The target is a pentapeptide repeat-containing protein from Chromatiales.

Target sequence: MPNEDQLIQFLYHGDFENFNKALEQMASRSIRGANLCGLDLRQLDAAGLDMRDCHLRRSDLRGLDLSTALLDGASIGGAKISGTLFPKNLGAEEINLSLVHGTRLRTIED

Starting nanobody, numbered sequentially along the chain: DVQLQASGGGSVQAGGSLRLSCVASQNINDFIYMGWYRQVPGSQRERVALIARGRTNYAGSVEGRFTISRDNAKNSIYLQMNNLKPEDSAVYYCRAGSDYSYWGQGTQVTVSS

Predicted starting complex, target first:
């Protein structure tokens, strides 16, 4: 079974098929804190994915369904987000602040 | 430790409906996500439906036919499965996650043509 290092290497190589398969076998659905800057993530299956504290500067997130992902502490400065669906507990002002200034995303807790 | 008890499986004719239930041993508000997976022999588990952060996500093969829901008062999630097809036959598992993911025992769904 893949370990955490192998899991992230799938993303670096754009191997989303093996990434998605490996993720379902892991003890948790998490890439928390991963450095994903500049990556094309449009094929990522982000359902229920813990992406907290991820570095997503200048990544390509277009069309991605992040609505069930965890994004607390992630940063998206300069990312491409046309058509990206964000979680309900993440406000548009917070998203824009992170896009423009690279600040870490903060969610609204219920 | 978290325990998840899934139920509601059974046999049904194609076009029929079933409702699966999954009861957690703790407050489900403590989970970041919950969902339903299914598995046929010889294949990996596939995600069918997931609920998190006020949103739902469905596999394309079940969208429009299956509905995931949660009831915080009963510490439960449900999967309403309508217009069932033989290819929906599988063992269905509920899953809940926070820092760890937990799996329930499987419940068999069999759809006959």
């Amino acid at each position: 079974m893949p370990n955490e290092d192998q899991l992230i290497q799938f993303l670096y190589h754009g191997d989303f098929e093996n990434f998605n398969k490996a993720l379902e076998q892991m003890a948790s659905r998490s890439i928390r804190g991963a450095n994903l800057c500049g990556l094309d993530l449009r094929q990522l299956d982000a359902a229920g994915l813990d992406m907290r504290d991820c570095h997503l500067r200048r990544s390509d997130l277009r069309g991605l369904d992040l609505s069930t992902a965890l994004l607390d502490g992630a940063s998206i400065g300069g990312a491409k987000i046309s058509g990206t669906l964000f979680p309900k507990n993440l406000g548009a002002e917070e998203i824009n602040l992170s896009l423009v200034h690279g600040t870490r995303l903060r969610t609204i807790e219920d | 430790d978290v325990q998840l008890q899934a139920s509601g499986g059974g046999s049904v004719q194609a076009g029929g409906s079933l409702r699966l239930s999954c009861v957690a041993s703790q407050n489900i508000n403590d989970f970041i996500y919950m969902g339903w997976y299914r598995q046929v022999p010889g294949s990996q588990r596939e995600r069918v439906a997931l609920i998190a952060r006020g949103r739902t996500n469905y596999a394309g093969s079940v969208e429009g036919r299956f509905t995931i829901s949660r009831d915080n008062a009963k510490n439960s999630i449900y999967l309403q499965m309508n217009n069932l097809k033989p290819e929906d036959s599988a063992v269905y598992y509920c899953r809940a996650g926070s820092d760890y993911s937990y799996w329930g025992q499987g419940t068999q769904v069999t759809v006959s043509s």

All structures and outcomes here are computed predictions, and none has been confirmed by experiment.

## Design 1: R55A

The binder's R55, in CDR2, lies against target S67 and K88. The calculation favors alanine here, and R55A becomes the incumbent, the best design so far. A55 keeps the contact with S67, while binder Y33 gains one with target G48 and binder R53 loses its salt bridge to target E109. Removing a long, positive side chain from beside a lysine may relieve repulsion or crowding.

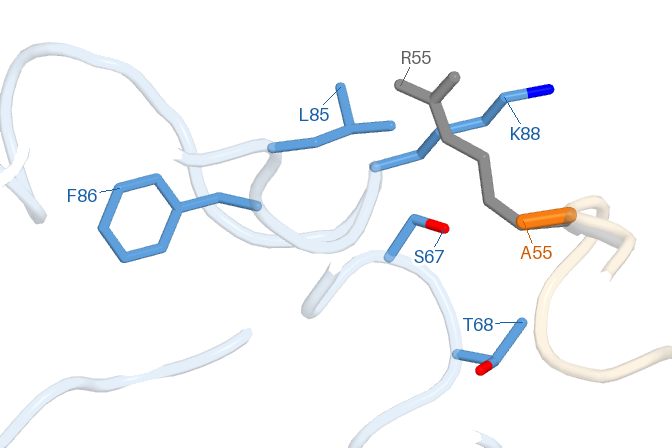
R55A near target S67, T68 and K88, with the old side chain gray, the new one orange and target residues blue. Only one of the repeated predictions is pictured each time, with dashes for its possible hydrogen bonds; the text goes by what most predictions agree on, which may be fewer bonds.

## Design 2: S101R

In CDR3, the backbone of S101 hydrogen-bonds to that of target A27. With arginine in its place the design ranks higher, so S101R is carried forward. R101 only grazes A27, and binder Y33 gains a hydrogen bond to the backbone of target D50. A positive charge might suit the nearby target E24, but the contacts in this model do not explain the improvement.

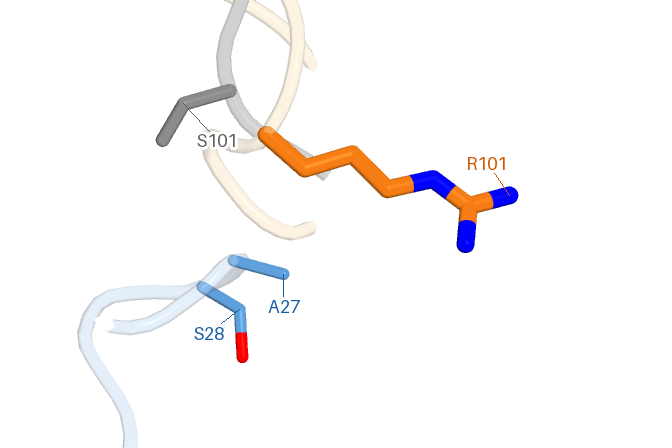
S101R beside target A27 and S28.

## Design 3: G54H

Histidine replaces G54, a CDR2 residue with no lasting target contact. The substitution is disfavored and is dropped. H54 does touch and hydrogen-bond to target N89, but binder Y33 trades its bond to target D50 for others, and binder L50 leaves target A47. The new contact may not repay this rearrangement, or the loop may need the backbone freedom of glycine.

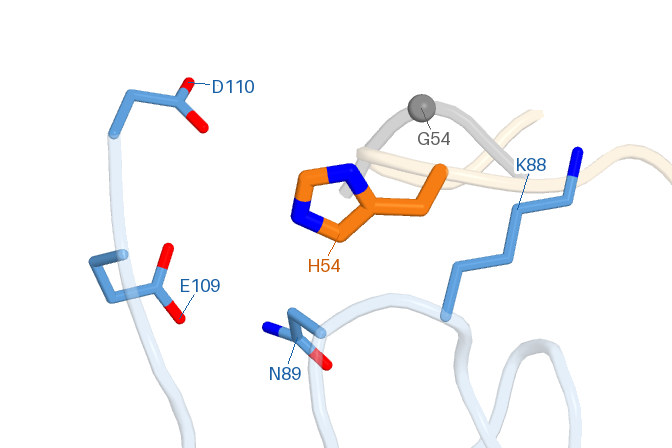
G54H with target K88, N89, E109 and D110.

## Design 4: I32W

I32, in CDR1, rests on target L70 and is changed to tryptophan. This design ranks far lower than the incumbent. W32 still touches only L70, while binder Y33 loses its bond to target D50 and binder L50 loses target G48. In this setting, the large ring seems to disturb its neighbors without finding new surface to cover.

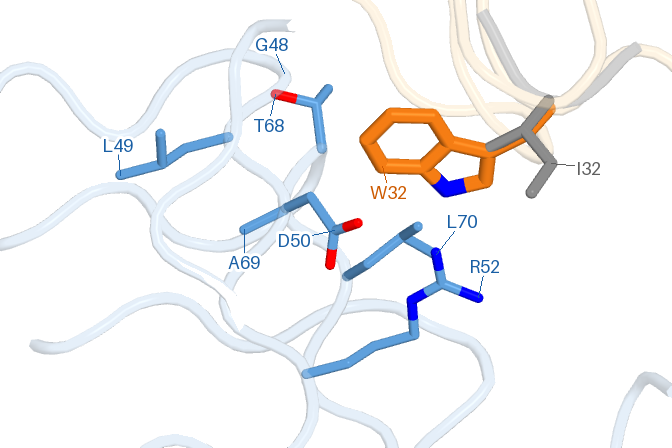
I32W near target G48, D50, R52 and L70.

## Design 5: L50T

The binder's L50, in CDR2, nestles against target A47, G48 and T68. Threonine is strongly disfavored, and leucine stays. The variant yields no reliable binding geometry, so its contacts cannot be read. A shorter, more polar side chain probably fails to fill the space that leucine occupies against these small residues.

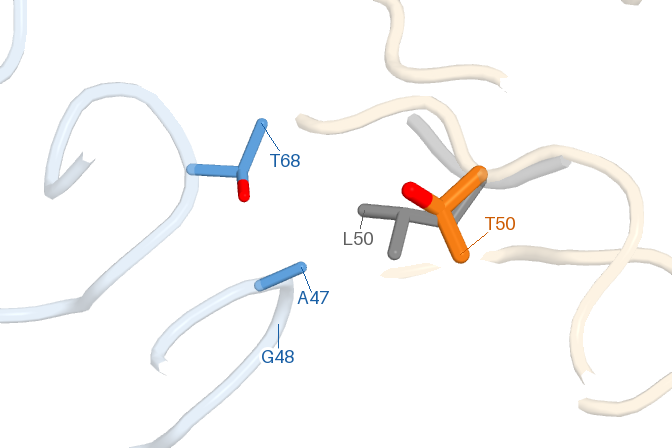
L50T laid onto the earlier design's pose, with target A47, G48 and T68.

## Design 6: R53N, D99S and Y100W

In CDR2, R53 touches target L70 and forms a salt bridge with D72, although it also sits near the like-charged R52. In CDR3, D99 brushes target S28 and R29, and Y100 brushes A27 and R29. Together the three substitutions rank lower, and none is kept.

N53 contacts target T68 and L70 and hydrogen-bonds to N89 and the A69 backbone. W100 lies against target R29, while S99 remains peripheral. Losing the salt bridge could outweigh these gains, but the cost cannot be assigned to any one substitution.

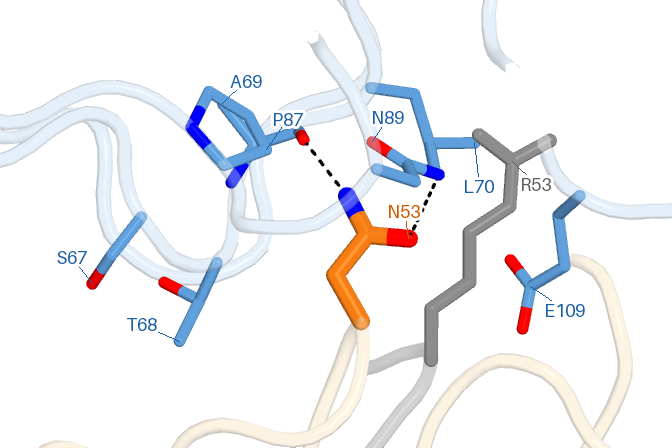
R53N near target T68, A69, L70 and N89.

## Design 7: Y33F

Y33, in CDR1, sits against target G48 and L70 and hydrogen-bonds to the D50 backbone. Phenylalanine, which lacks only the hydroxyl, is favored and joins R55A and S101R in the incumbent. F33 gives up the hydrogen bond but keeps the ring contacts, and binder A55 regains target S67. The ring appears to do the useful work, since a partly buried hydroxyl can cost more in lost hydration than its bond returns.

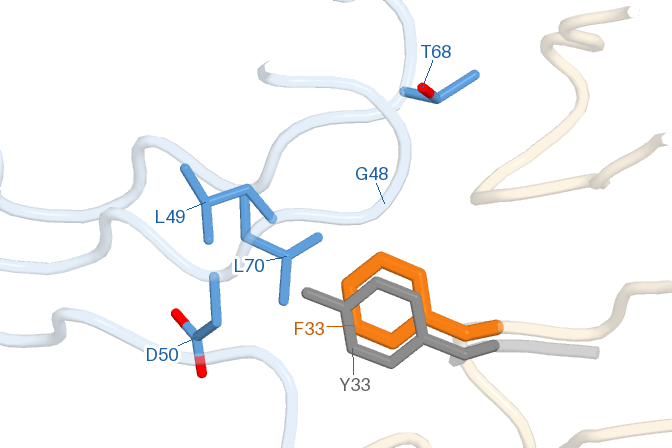
Y33F with target G48, D50 and L70.

## Design 8: Y100N

In the current incumbent, Y100 of CDR3 leans on target R29. Changing it to asparagine puts the design far lower in the ranking. N100 hydrogen-bonds to the backbone of target L23, M26 and A27 and touches S28, but binder R53 loses target L70 and its salt bridge to D72. The new polar contacts seem to draw the binder into a poorer position, and an aromatic ring may be the better partner for arginine.

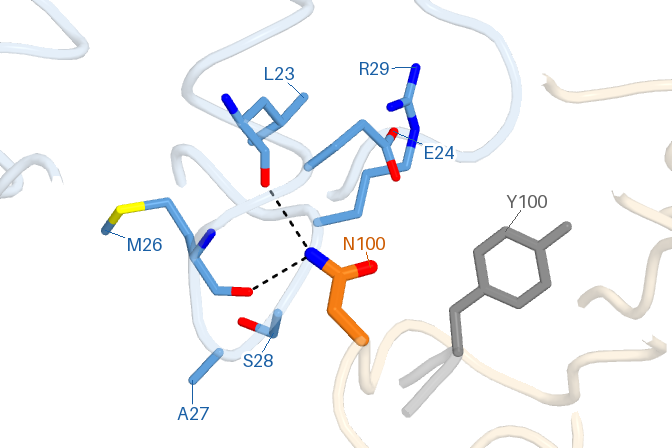
Y100N, with the old binder laid onto the new pose, near target L23, M26, A27 and R29.

## Design 9: A55G

A55 touches target S67, and glycine removes its methyl group. The ranking is essentially unchanged, so the incumbent retains alanine. G55 and its neighbor G54 now make backbone-to-backbone hydrogen bonds with target S67 and K88, respectively, and binder N57 bonds to target D65. Meanwhile binder R53 loses target L70 and D72, and binder L50 loses A47. Gains and losses appear to cancel.

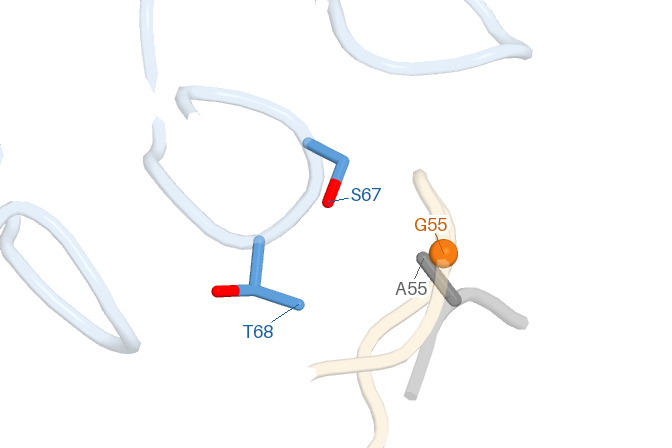
A55G beside target S67 and T68.

## Design 10: I32W

Tryptophan again replaces I32, which contacts target L70, now with F33 as its neighbor. The calculation strongly disfavors it, and isoleucine remains. W32 touches L70 and gains no other partner. The contacts do not explain the drop, but the hydroxyl of Y33 is unlikely to have been the obstacle in design 4.

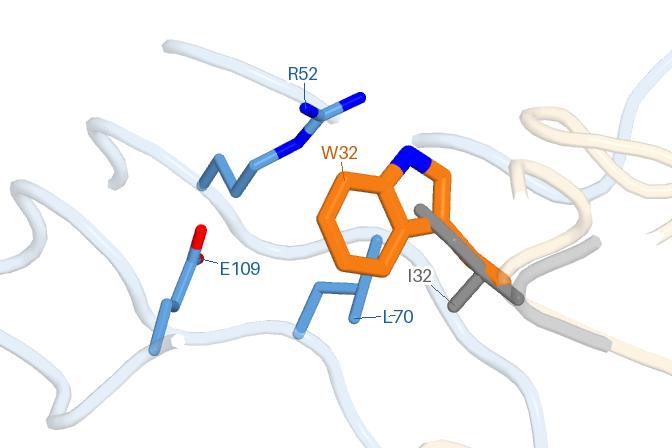
I32W near target R52, L70 and E109.

## Design 11: I32W, F33Y and A55G

Before these substitutions, I32 touches target L70, F33 touches G48 and L70, and A55 touches S67. The combination ranks higher and becomes the incumbent, with S101R retained.

The binder shifts on the target. W32 now spreads across target S28, S30, D50 and L70, while Y33 keeps G48. Binder G54 bonds to the backbone of target K88, G55 and T56 bond to S67, and N57 bonds to D65. Binder L50 gives up G48 and T68, and R53 leaves L70.

This sequence differs from design 4 only in having glycine at 55, a change that was neutral in design 9. The likely lesson is that the positions are coupled: glycine lets CDR2 settle against the target backbone, in a pose where tryptophan finds a broad surface.

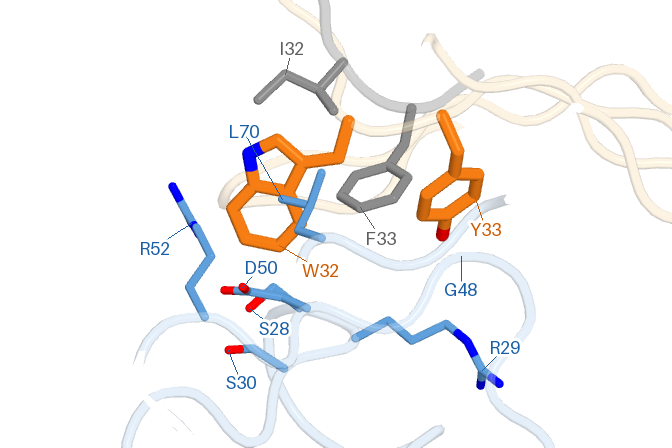
I32W and F33Y with target S28, S30, G48, D50 and L70.

## Design 12: L50F

In the shifted pose, binder L50 contacts only target A47. Phenylalanine here ranks far lower and is not adopted. The model cannot place this variant with confidence. A rigid ring may be too bulky for the space, which suggests that hydrophobicity alone is not enough.

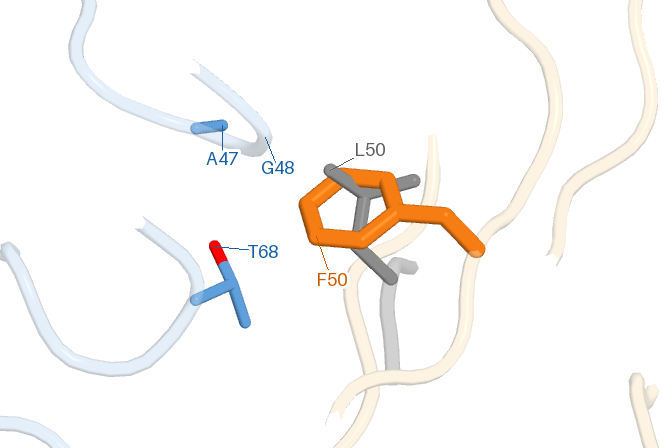
L50F with target A47, G48 and T68.

## Design 13: S98Q

S98, in CDR3, makes only glancing contact with target S28. The longer glutamine is heavily disfavored, so serine stays. Q98 finds no consistent partner, and binder W32 loses target S28, S30 and D50 as binder Y33 returns to D50 and L70. The effect looks indirect, perhaps a change in CDR3 shape that unseats the tryptophan.

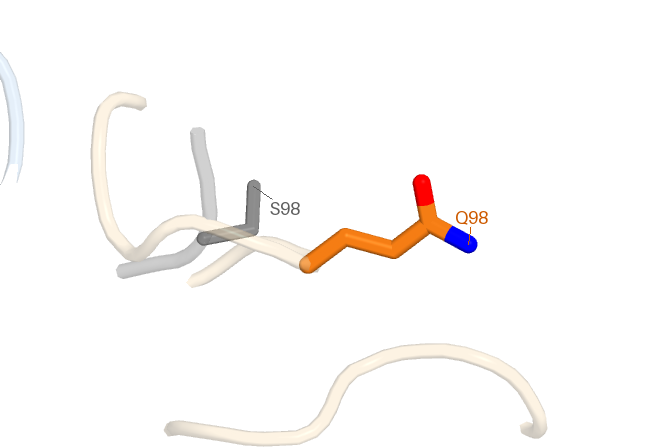
S98Q, with no target residue close enough to be drawn.

## Design 14: L50A

Binder L50, which rests on target A47, is trimmed to alanine. The result falls far below the incumbent in rank. A50 scarcely reaches target T68, binder W32 slides from S28 and S30 toward G48 and L49, and binder R101 loses its bond to the L23 backbone. With larger and smaller replacements both disfavored, leucine may act as a spacer that sets how the binder sits.

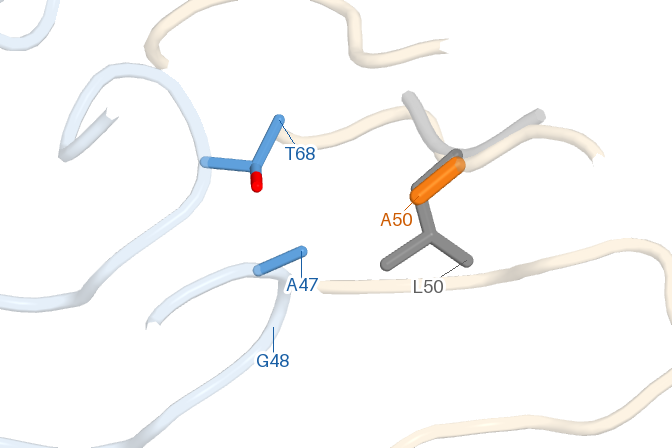
L50A with target A47, G48 and T68.

## Design 15: D99S

D99 skims target A27 and S28 from CDR3 and is replaced by serine. The calculation has no real preference, and the incumbent keeps aspartate. S99 makes the same faint contacts, so the charge appears dispensable in this pose. That hints that D99S was not the cause of the loss in design 6, although the background differed.

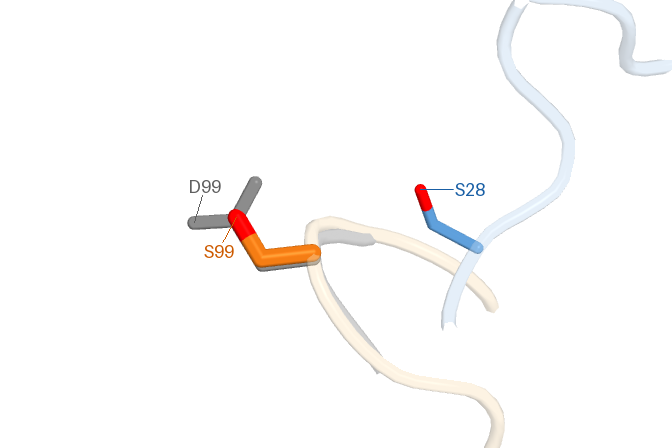
D99S beside target S28.

## Design 16: A52V, D99G and R101T

A52, in CDR2, touches target T68, and D99 skims A27 and S28. R101 is by now well engaged: it lies along target E24, S28 and R29, forms a salt bridge with E24, and hydrogen-bonds to the backbone of L23 and S28. The three substitutions together are strongly disfavored, and all are discarded.

No dependable pose emerges. Losing the arginine is a plausible cause, but valine could crowd T68 and glycine could loosen CDR3, and these effects cannot be separated.

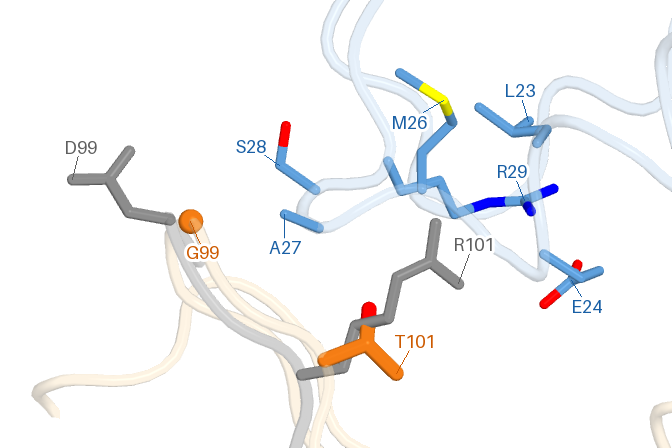
R101T and D99G near target L23, E24, A27, S28 and R29.

## Design 17: L50T

Threonine is tried again for binder L50, which now touches target A47 alone. The design ranks far lower, leaving the incumbent in place. As in design 5, the model finds no convincing placement. Leucine's size and shape seem to matter in both poses, even where its direct contact is small.

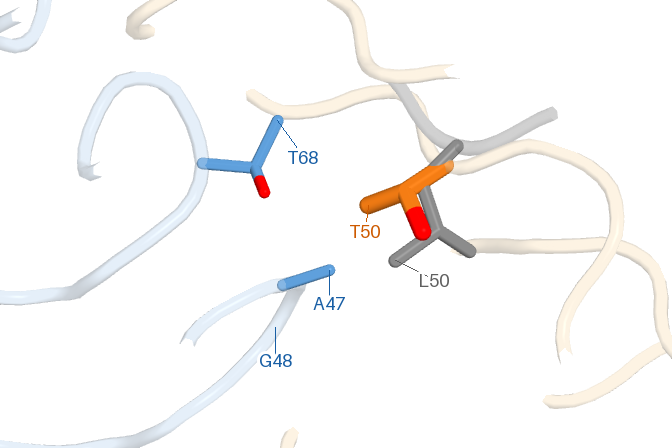
L50T with target A47, G48 and T68.

## What the predictions favor

The best design overall is design 11, which carries I32W, R55G and S101R relative to the starting nanobody. It ranks far higher than the start, and its interface is predicted with confidence.

Final sequence: DVQLQASGGGSVQAGGSLRLSCVASQNINDFWYMGWYRQVPGSQRERVALIARGGTNYAGSVEGRFTISRDNAKNSIYLQMNNLKPEDSAVYYCRAGSDYRYWGQGTQVTVSS

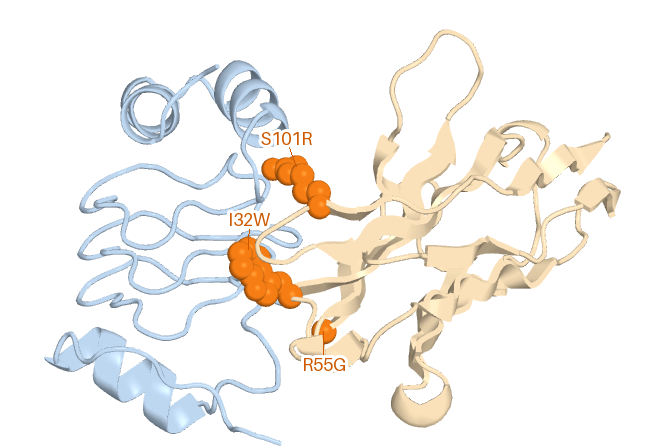
The final complex, with the target pale blue, the binder pale orange and side chains that differ from the start as orange spheres.

The predictions favor a binder that covers the target's loops with well-fitted nonpolar groups. Tryptophan at binder position 32 spans target S28, S30, D50 and L70, but is favored only in the design that also has glycine at 55. An aromatic ring at 33 covers target G48, leucine at 50 meets A47, and alanine at 52 meets T68.

Polar contacts flank this patch. Glycines at binder positions 54 and 55 bring CDR2 against the backbone of target K88 and S67, supported by T56 and by the bond from N57 to target D65. Positive side chains meet the target's acids: binder R95 and R101 pair with E24, and framework R47 pairs with D45. Of these arginines, only R101 was varied.

The calculation argues against replacing binder L50 with alanine, threonine or phenylalanine, and against histidine at 54, arginine at 55, glutamine at 98 and asparagine at 100. Position 99 accepts either aspartate or serine. Added hydrogen bonds are no guarantee of better predicted binding, especially when they displace contacts elsewhere on this target.